Substitutions in a Minibinder Directed at an NWD NACHT-NTPase N-terminal Domain-Containing Protein

Target, a eukaryotic NWD NACHT-NTPase N-terminal domain-containing protein: MADKVISLLGDEAVSAQEAAEKLADPSRTAFVKDGDLSRFEEELDALWNNILSAAEKTPHDEQDKLVDVMRAIKGMSEPVHEGKKIEIWGRETRWDELPLFGGLTRERLDIAQSKSGQAFVNINAFFARLTAANIEDNLLFAIWVFRDALENPAEDEIAQKTSPDLLKAAAVWFIYAAESLAKARDEAEQFDGKVARPGESLAAFRDVPGWRGFCPDRWNVWKTRFASLEKAESLADAKPLINQALDKLNKV

Starting binder, 85 residues: MEEIDIRKGDRVRVNGEEFTVEGILPPPPGAKEKLYSPNSAAVRIVNDERTIDVWLKSDDDRPSPTRVIITEALDEDVKSIEVLR

Predicted starting complex, target first:
């Protein structure tokens, strides 16, 4: 239950390490003590869902301890039972790969948007912070947010037609993962297939080499279009976050 | 290559044996492993006798935990797959 995670985060007597140990214990014990892969998967699924629910409810600027909990979980020793290693969905995996987490983050990205704008902003901040901390690489989620917010609408329609919550989600990516995004830009990080293809207003670039991921030209589109929002009257509620993001963008 | 649209709850035939799709597990967005990348997904299929996890290459611009479009199987043991809607 997310209430347990939130309670541990708020308890100043409980360190991030102690919280991580308490939260991960059911899944780890199911495998280490009992060798029960079915129970391990079930408890691990619950662990990640409780953390993601807590992230949705934690303001974007108050997530340091939650990120520290994730770091502590990732750093735990490899679970072993009678010489056997953990498996998820028929594949041997490592604990530090955060098994199941990536699939659940993917699911939560969609669900949080339907719940409330604040949950969507909070979860995207969490994903950006995990990326910046090298805990889980979520840069593809950033591309999807930028695609939806800045590339699917025509440039002159963004301020009026893109939801403020989607623009705030883009903003927290720039705020909390500016350096990670800039590194991906400079390294021209690409993705196979269609997952990172440009959005509708940039459809002419869908088959241009270098546009299935990060590149300087695509970055310049994001920066230019996001900067155009600074004076948009329709975005008064989102403006503080937009301005904070623009400050970060101007430094990378 | 023909695209196959698989959804949670579908009936499928894999190597001639029928199953129901119990779940879809899309990979983490940063995964770079051969069988566990943003362009792949695991589909858990079950029938009265067994549960199998099948790794498939997706061709989506945003793979979903409830629906995936695939272009090939990544497991060499999977010789055929079809949806029986």

The site on the target comprised a loop bearing Trp89 and Arg91, a helical stretch from Gly102 to Gln113, a patch running from Asp137 to Asp148, and a loop from Phe191 to Arg197. The binder met these surfaces with three strands and their adjoining loops. All structures and outcomes were computed, so each verdict reflects a modelled interface and none rests on an experiment.

1. Consider Ala42Ile/Asp53Glu, which left predicted binding about where it had been in the starting design. Both binder positions lay on strands against target Trp89, and both new side chains still packed on it. Glu53 lacked the hydrogen bond that aspartate had made to the backbone of target Gly90, suggesting that this bond mattered little. The starting design remained the running best.

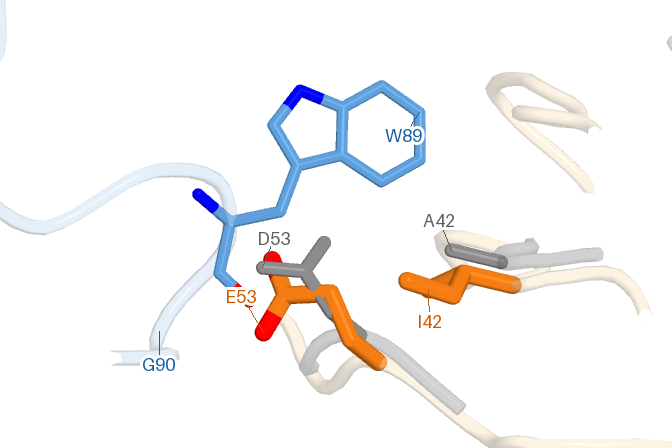
Ala42Ile/Asp53Glu beside target Trp89 and Gly90, with old side chains in gray, new ones in orange and target residues in blue. These views use one predicted model apiece and draw its polar contacts as dashes; only those that persist from model to model count as bonds in the text.

2. The complex bearing Asp59Phe/Asp60Gly was predicted to be far looser than that of the running best. In this binder loop, Asp59 had formed a salt bridge with target Lys194, while Asp60 had only grazed Lys194 and Val195. The variant could not be placed reliably on the target. Loss of the charge pair or a more flexible loop may have been responsible.

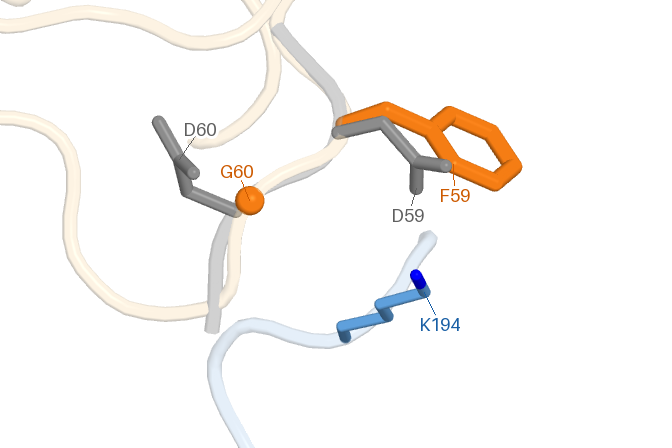
Asp59Phe/Asp60Gly near target Lys194.

3. Variant Asp60Asn gave a predicted loss of affinity. Asparagine grazed the same target residues as aspartate, although binder Leu25 lost its packing on target Leu100. Direct contacts at position 60 did not explain the result; its negative charge may have suited the nearby lysine or helped to shape the loop.

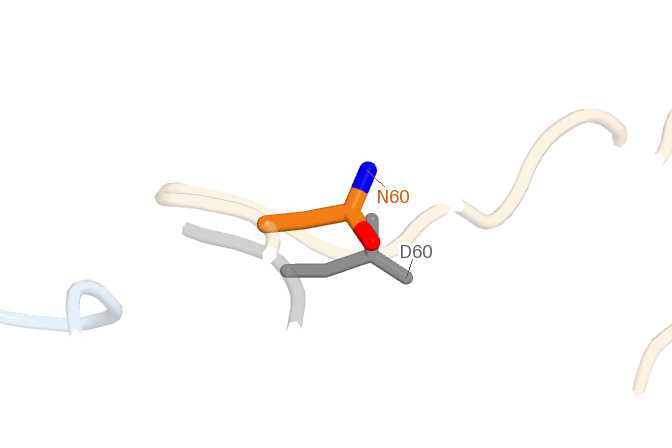
Position 60 of the binder in Asp60Asn.

4. The result for Pro27Gly/Thr66Ser was an improvement in predicted binding. Pro27, in a proline-rich binder loop, had scarcely reached target Gly102, whereas Gly27 made a backbone hydrogen bond to target Arg106, and binder Arg62 gave up its own. Binder Pro29 gained packing on target Gly102. Loop position 66 made no lasting contact with either side chain. Glycine may have let its loop settle against the helix, but neither substitution was tested alone. This variant became the running best.

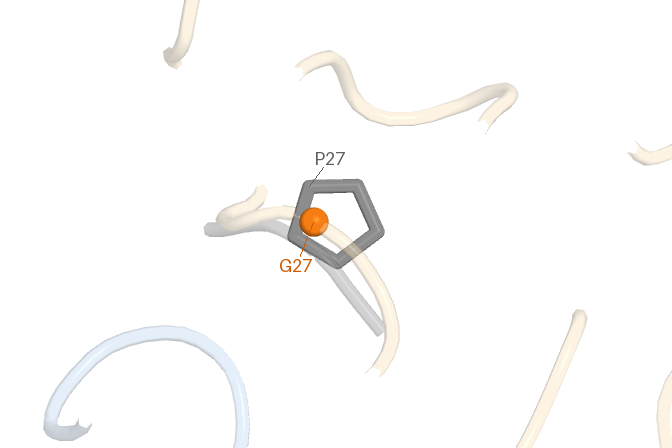
The Pro27Gly substitution in the binder.

5. Consider Arg44Leu/Pro63Ser, which greatly weakened predicted binding. The binder's strand residue Arg44 had paired with target Glu41 and lain against Trp89, and its loop residue Pro63 had made a backbone hydrogen bond to target Arg106. No dependable binding orientation emerged for the variant, so the damage could not be traced to either position.

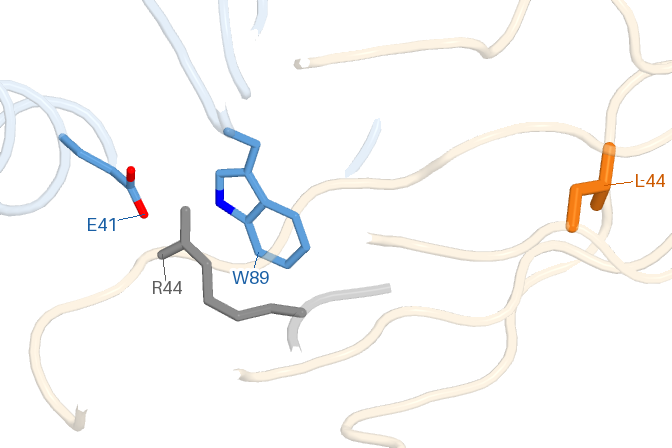
Arg44Leu laid onto the earlier design's pose, with target Glu41 and Trp89.

6. The complex bearing Pro65Ser was predicted to be about as tight as that of the running best. Serine packed against target Glu107 just as proline had, suggesting that this binder loop position did not require a rigid ring. The substitution was not retained.

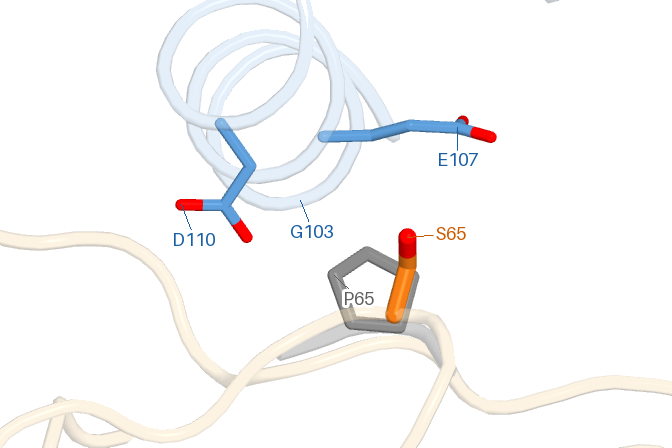
Pro65Ser with target Gly103, Glu107 and Asp110.

7. Variant Leu56Phe gave a predicted gain in affinity. Neither side chain at this binder strand position made steady contact with the target. Elsewhere, binder Pro38 gained packing on target Val195, and binder Pro63 on target Trp144. The effect was presumably indirect, with the larger ring perhaps bracing the binder's loops. The variant became the running best.

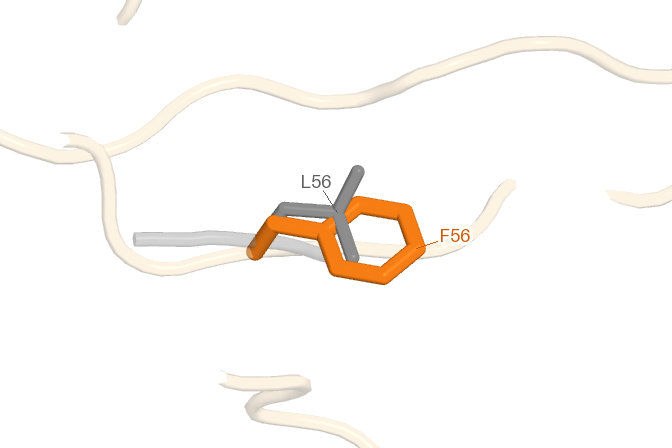
Position 56 of the binder in Leu56Phe.

8. The result for Pro29Ala/Gly30Asp was a large deterioration in predicted binding. Binder Pro29 had packed on target Asn138 and Phe141, and Gly30 had made a backbone-to-backbone hydrogen bond with target Asp137. Ala29 rested on Leu140 instead. Asp30 still bonded to the Asp137 backbone, but brought negative charge close to both Glu136 and Asp137. Repulsion and the lost proline fit were both plausible causes.

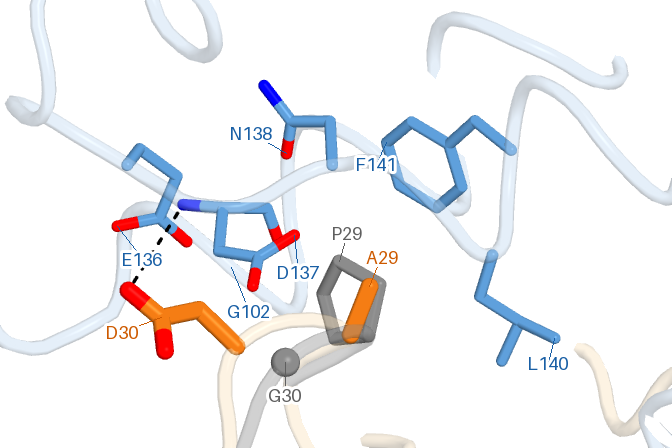
Pro29Ala/Gly30Asp with target Glu136, Asp137, Asn138, Leu140 and Phe141.

9. Consider Pro38Phe/Arg44Tyr, which sharply reduced predicted affinity. The binder's loop residue Pro38 had sat on target Leu140 and Val195; phenylalanine lay against Arg106, Leu140 and Phe141. Tyr44 lost the salt bridge to target Glu41 and only brushed Trp89. The whole binder shifted, breaking the bond from its Gly30 to target Asp137, possibly because the aromatic side chains did not fit the original orientation.

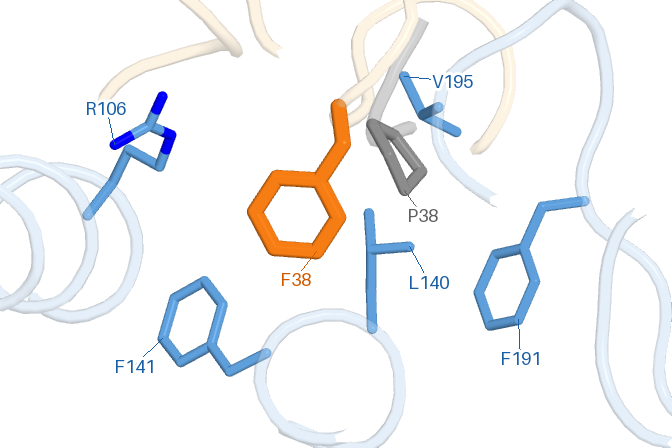
Pro38Phe with target Arg106, Leu140, Phe141, Phe191 and Val195.

10. The complex bearing Leu25Thr/Pro29Ile was predicted to be much looser than that of the running best. The binder's strand residue Leu25 had packed on target Trp89 and Leu100, but the shorter threonine held no steady contact. Ile29 kept target Phe141 and exchanged Asn138 for Leu140, while the neighboring Gly30 lost its backbone bond. Hydrophobicity alone seemed insufficient at position 29, although the change at 25 confounded the comparison.

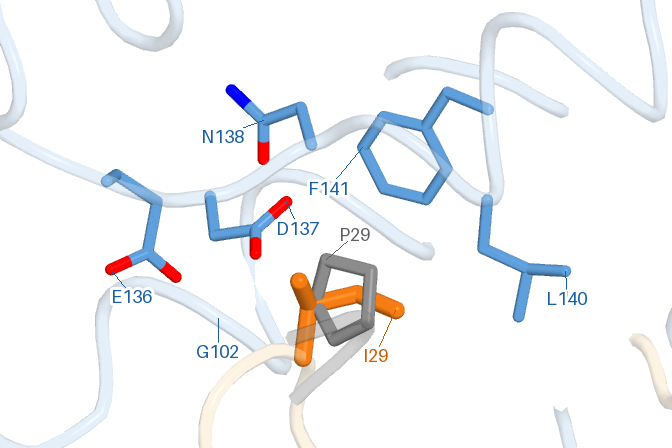
Pro29Ile with target Asp137, Asn138, Leu140 and Phe141.

11. Variant Leu25Ile/Leu35Tyr gave a predicted loss of affinity. Ile25 no longer held against target Trp89 or Leu100, whereas Tyr35, in a binder loop, packed on target Arg91 as leucine had. The bond from binder Gly30 to target Asp137 was again lost. Isoleucine, like threonine, branches close to the backbone, and may have lacked the reach of leucine.

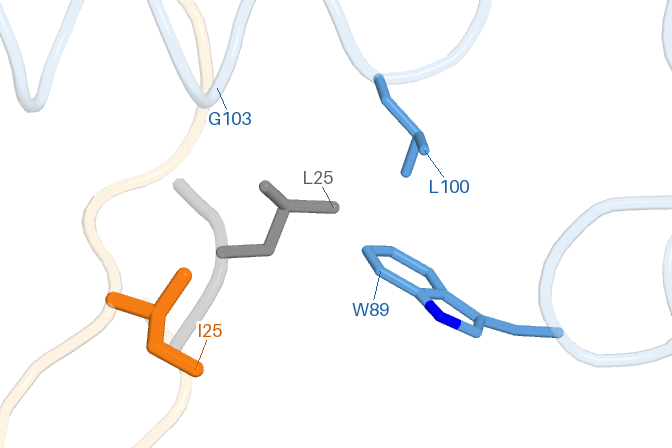
Leu25Ile with target Trp89, Leu100 and Gly103.

12. The result for Asp53Leu/Arg62Asn was a steep fall in predicted binding. Binder Leu53 preserved the packing on target Trp89. Despite lying near the like-charged target Arg106, binder Arg62 had formed salt bridges with Asp110 and Asp148, hydrogen bonded to Gln113 and packed on Trp144. Short, neutral asparagine kept only the Trp144 contact. Loss of this polar network was the likelier cause, though it was not isolated.

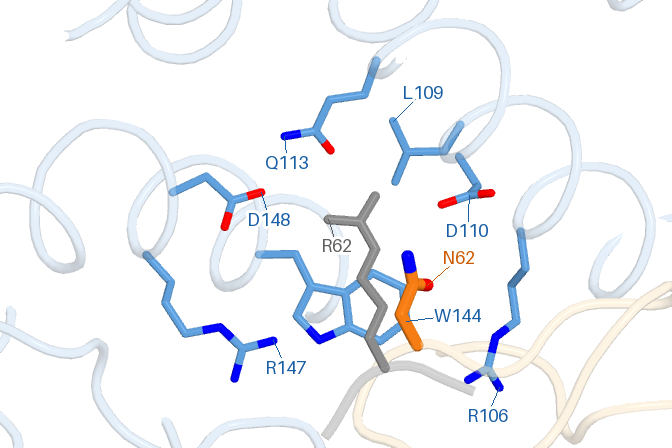
Arg62Asn with target Arg106, Asp110, Gln113, Trp144 and Asp148.

13. Consider Pro29Phe, which on its own severely weakened predicted binding. Phenylalanine left the proline's seat on target Asn138 and Phe141 and made only glancing contact with Gly102 and Gly103. Binder Gly30 lost its bond to target Asp137, and binder Lys32 its salt bridge to target Glu189. Taken with the alanine and isoleucine variants, this suggested that proline supplied both a compact fit and the required loop shape.

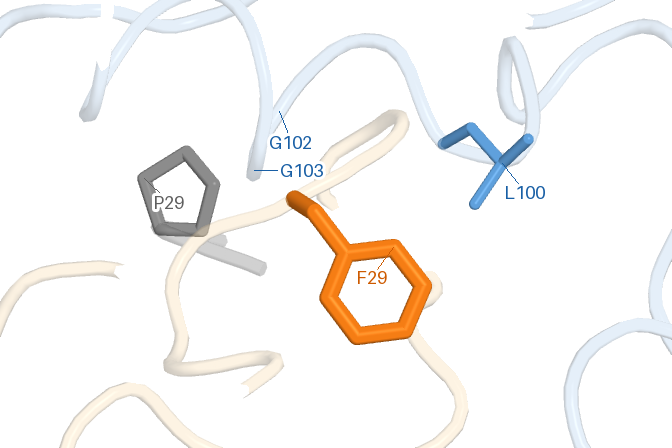
Pro29Phe with target Leu100, Gly102 and Gly103, the old binder laid onto the new pose.

14. The complex bearing Leu25Gln/Asn39Asp was predicted to be looser than that of the running best. Binder Gln25 retained target Trp89 but not Leu100. The binder's loop residue Asn39 had hydrogen bonded to the backbone of target Asp192; aspartate lost that bond and set one negative charge beside another. Either change could have accounted for the decline.

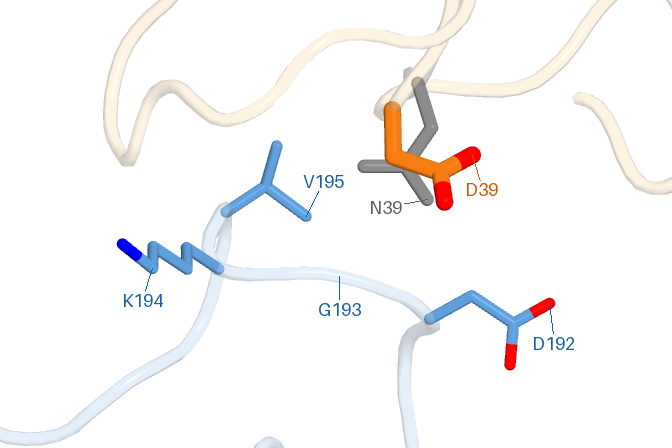
Asn39Asp with target Asp192, Gly193, Lys194 and Val195.

15. Variant Ala42Lys gave predicted affinity on a par with the running best, and was not retained. Lysine still packed on target Trp89. Binder Arg44 and Asp53 lost contact with that ring while Tyr36 and Trp55 gained it, and Arg44 also lost its salt bridge to target Glu41. The surface around Trp89 apparently accepted more than one packing arrangement.

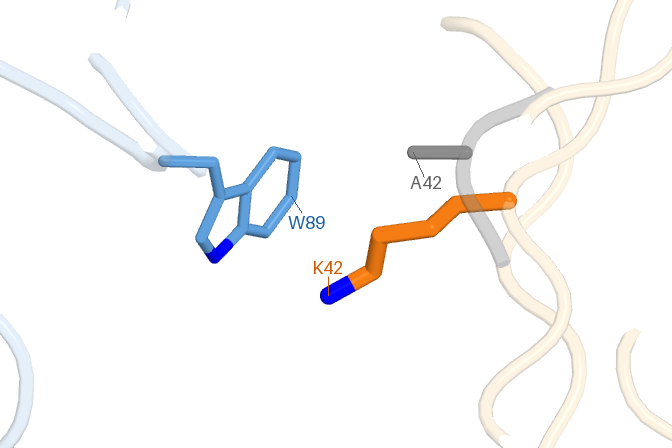
Ala42Lys beside target Trp89.

16. The result for Arg44Val/Asp53Phe was a decline in predicted binding. Binder Phe53 stayed against target Trp89, but Val44 reached neither Trp89 nor Glu41, and binder Ala42 also lost its contact with the tryptophan. The aromatic ring at 53 evidently did not offset any loss at 44, although their separate effects remained unknown.

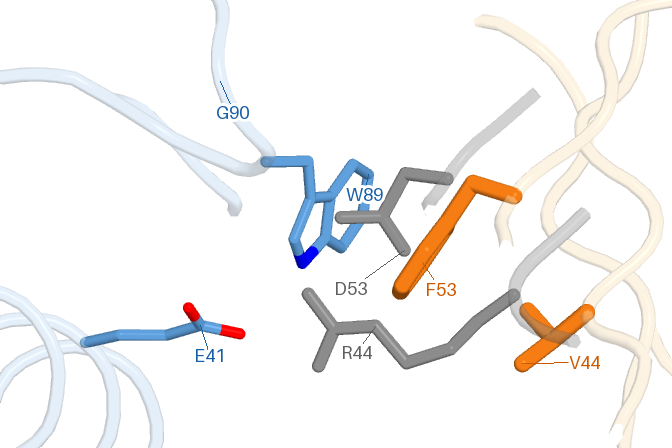
Arg44Val/Asp53Phe with target Glu41, Trp89 and Gly90.

17. Consider Glu33Asn/Tyr36Asp, which improved predicted binding. Glu33, in a binder loop, had lain close to the like-charged target Glu97, which neutral Asn33 only skimmed. Tyr36 had brushed target Ile88, Arg91, Thr93 and Glu97; Asp36 made no steady contact. Binder Lys32 now packed on Glu97, hydrogen bonded to its backbone and switched its salt bridge from target Glu189 to Glu136, while binder Asp59 lost its bridge to target Lys194. Relief of repulsion and removal of bulk may each have helped Lys32 move. The variant became the running best.

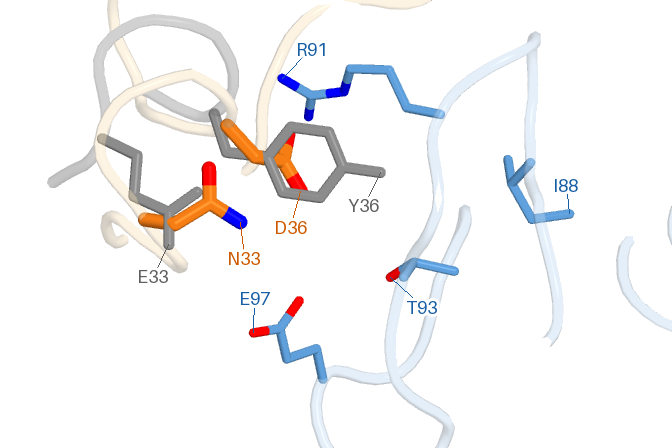
Glu33Asn/Tyr36Asp with target Ile88, Arg91, Thr93 and Glu97.

The best design overall carried Pro27Gly/Glu33Asn/Tyr36Asp/Leu56Phe/Thr66Ser. It was predicted to bind far better than the starting design, and its interface was modelled with confidence.

Final binder: MEEIDIRKGDRVRVNGEEFTVEGILPGPPGAKNKLDSPNSAAVRIVNDERTIDVWFKSDDDRPSPSRVIITEALDEDVKSIEVLR

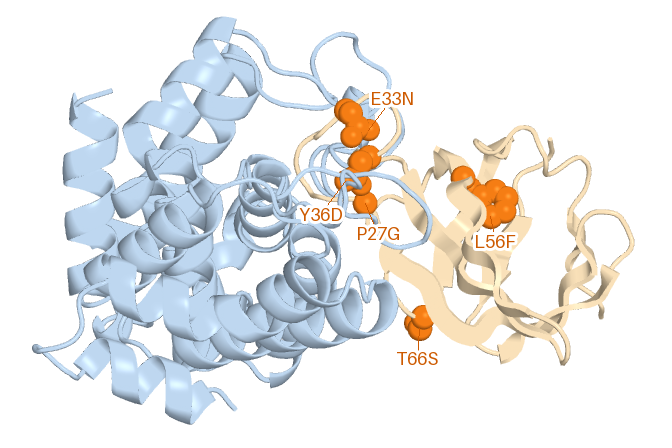
The final complex, with the target in pale blue, the binder in pale orange and the substituted side chains as orange spheres.

The predictions favored a binder with proline at 29, seated on target Asn138 and Phe141, followed by a glycine whose backbone bonded to Asp137. They also favored leucine at 25 against target Trp89 and Leu100, compact proline at 38 on Leu140, a neutral hydrogen bond donor at 39 for the Asp192 backbone, and arginine at 62 to span Asp110 and Asp148. Arginine was preferred at 44, although its bridge to target Glu41 was dispensable in one variant, and aspartates at 59 and 60 suited the region near target Lys194. Apart from positions 29 and 60, these preferences were inferred from paired substitutions.

Predicted gains accompanied glycine at binder position 27, phenylalanine at 56, and asparagine at 33 together with aspartate at 36, while positions 42 and 65 tolerated change. The predictions argued against replacing Pro29, placing branched or polar substitutes for leucine at 25, or shortening Arg62, and against adding negative charge beside target Glu136, Asp137 or Asp192.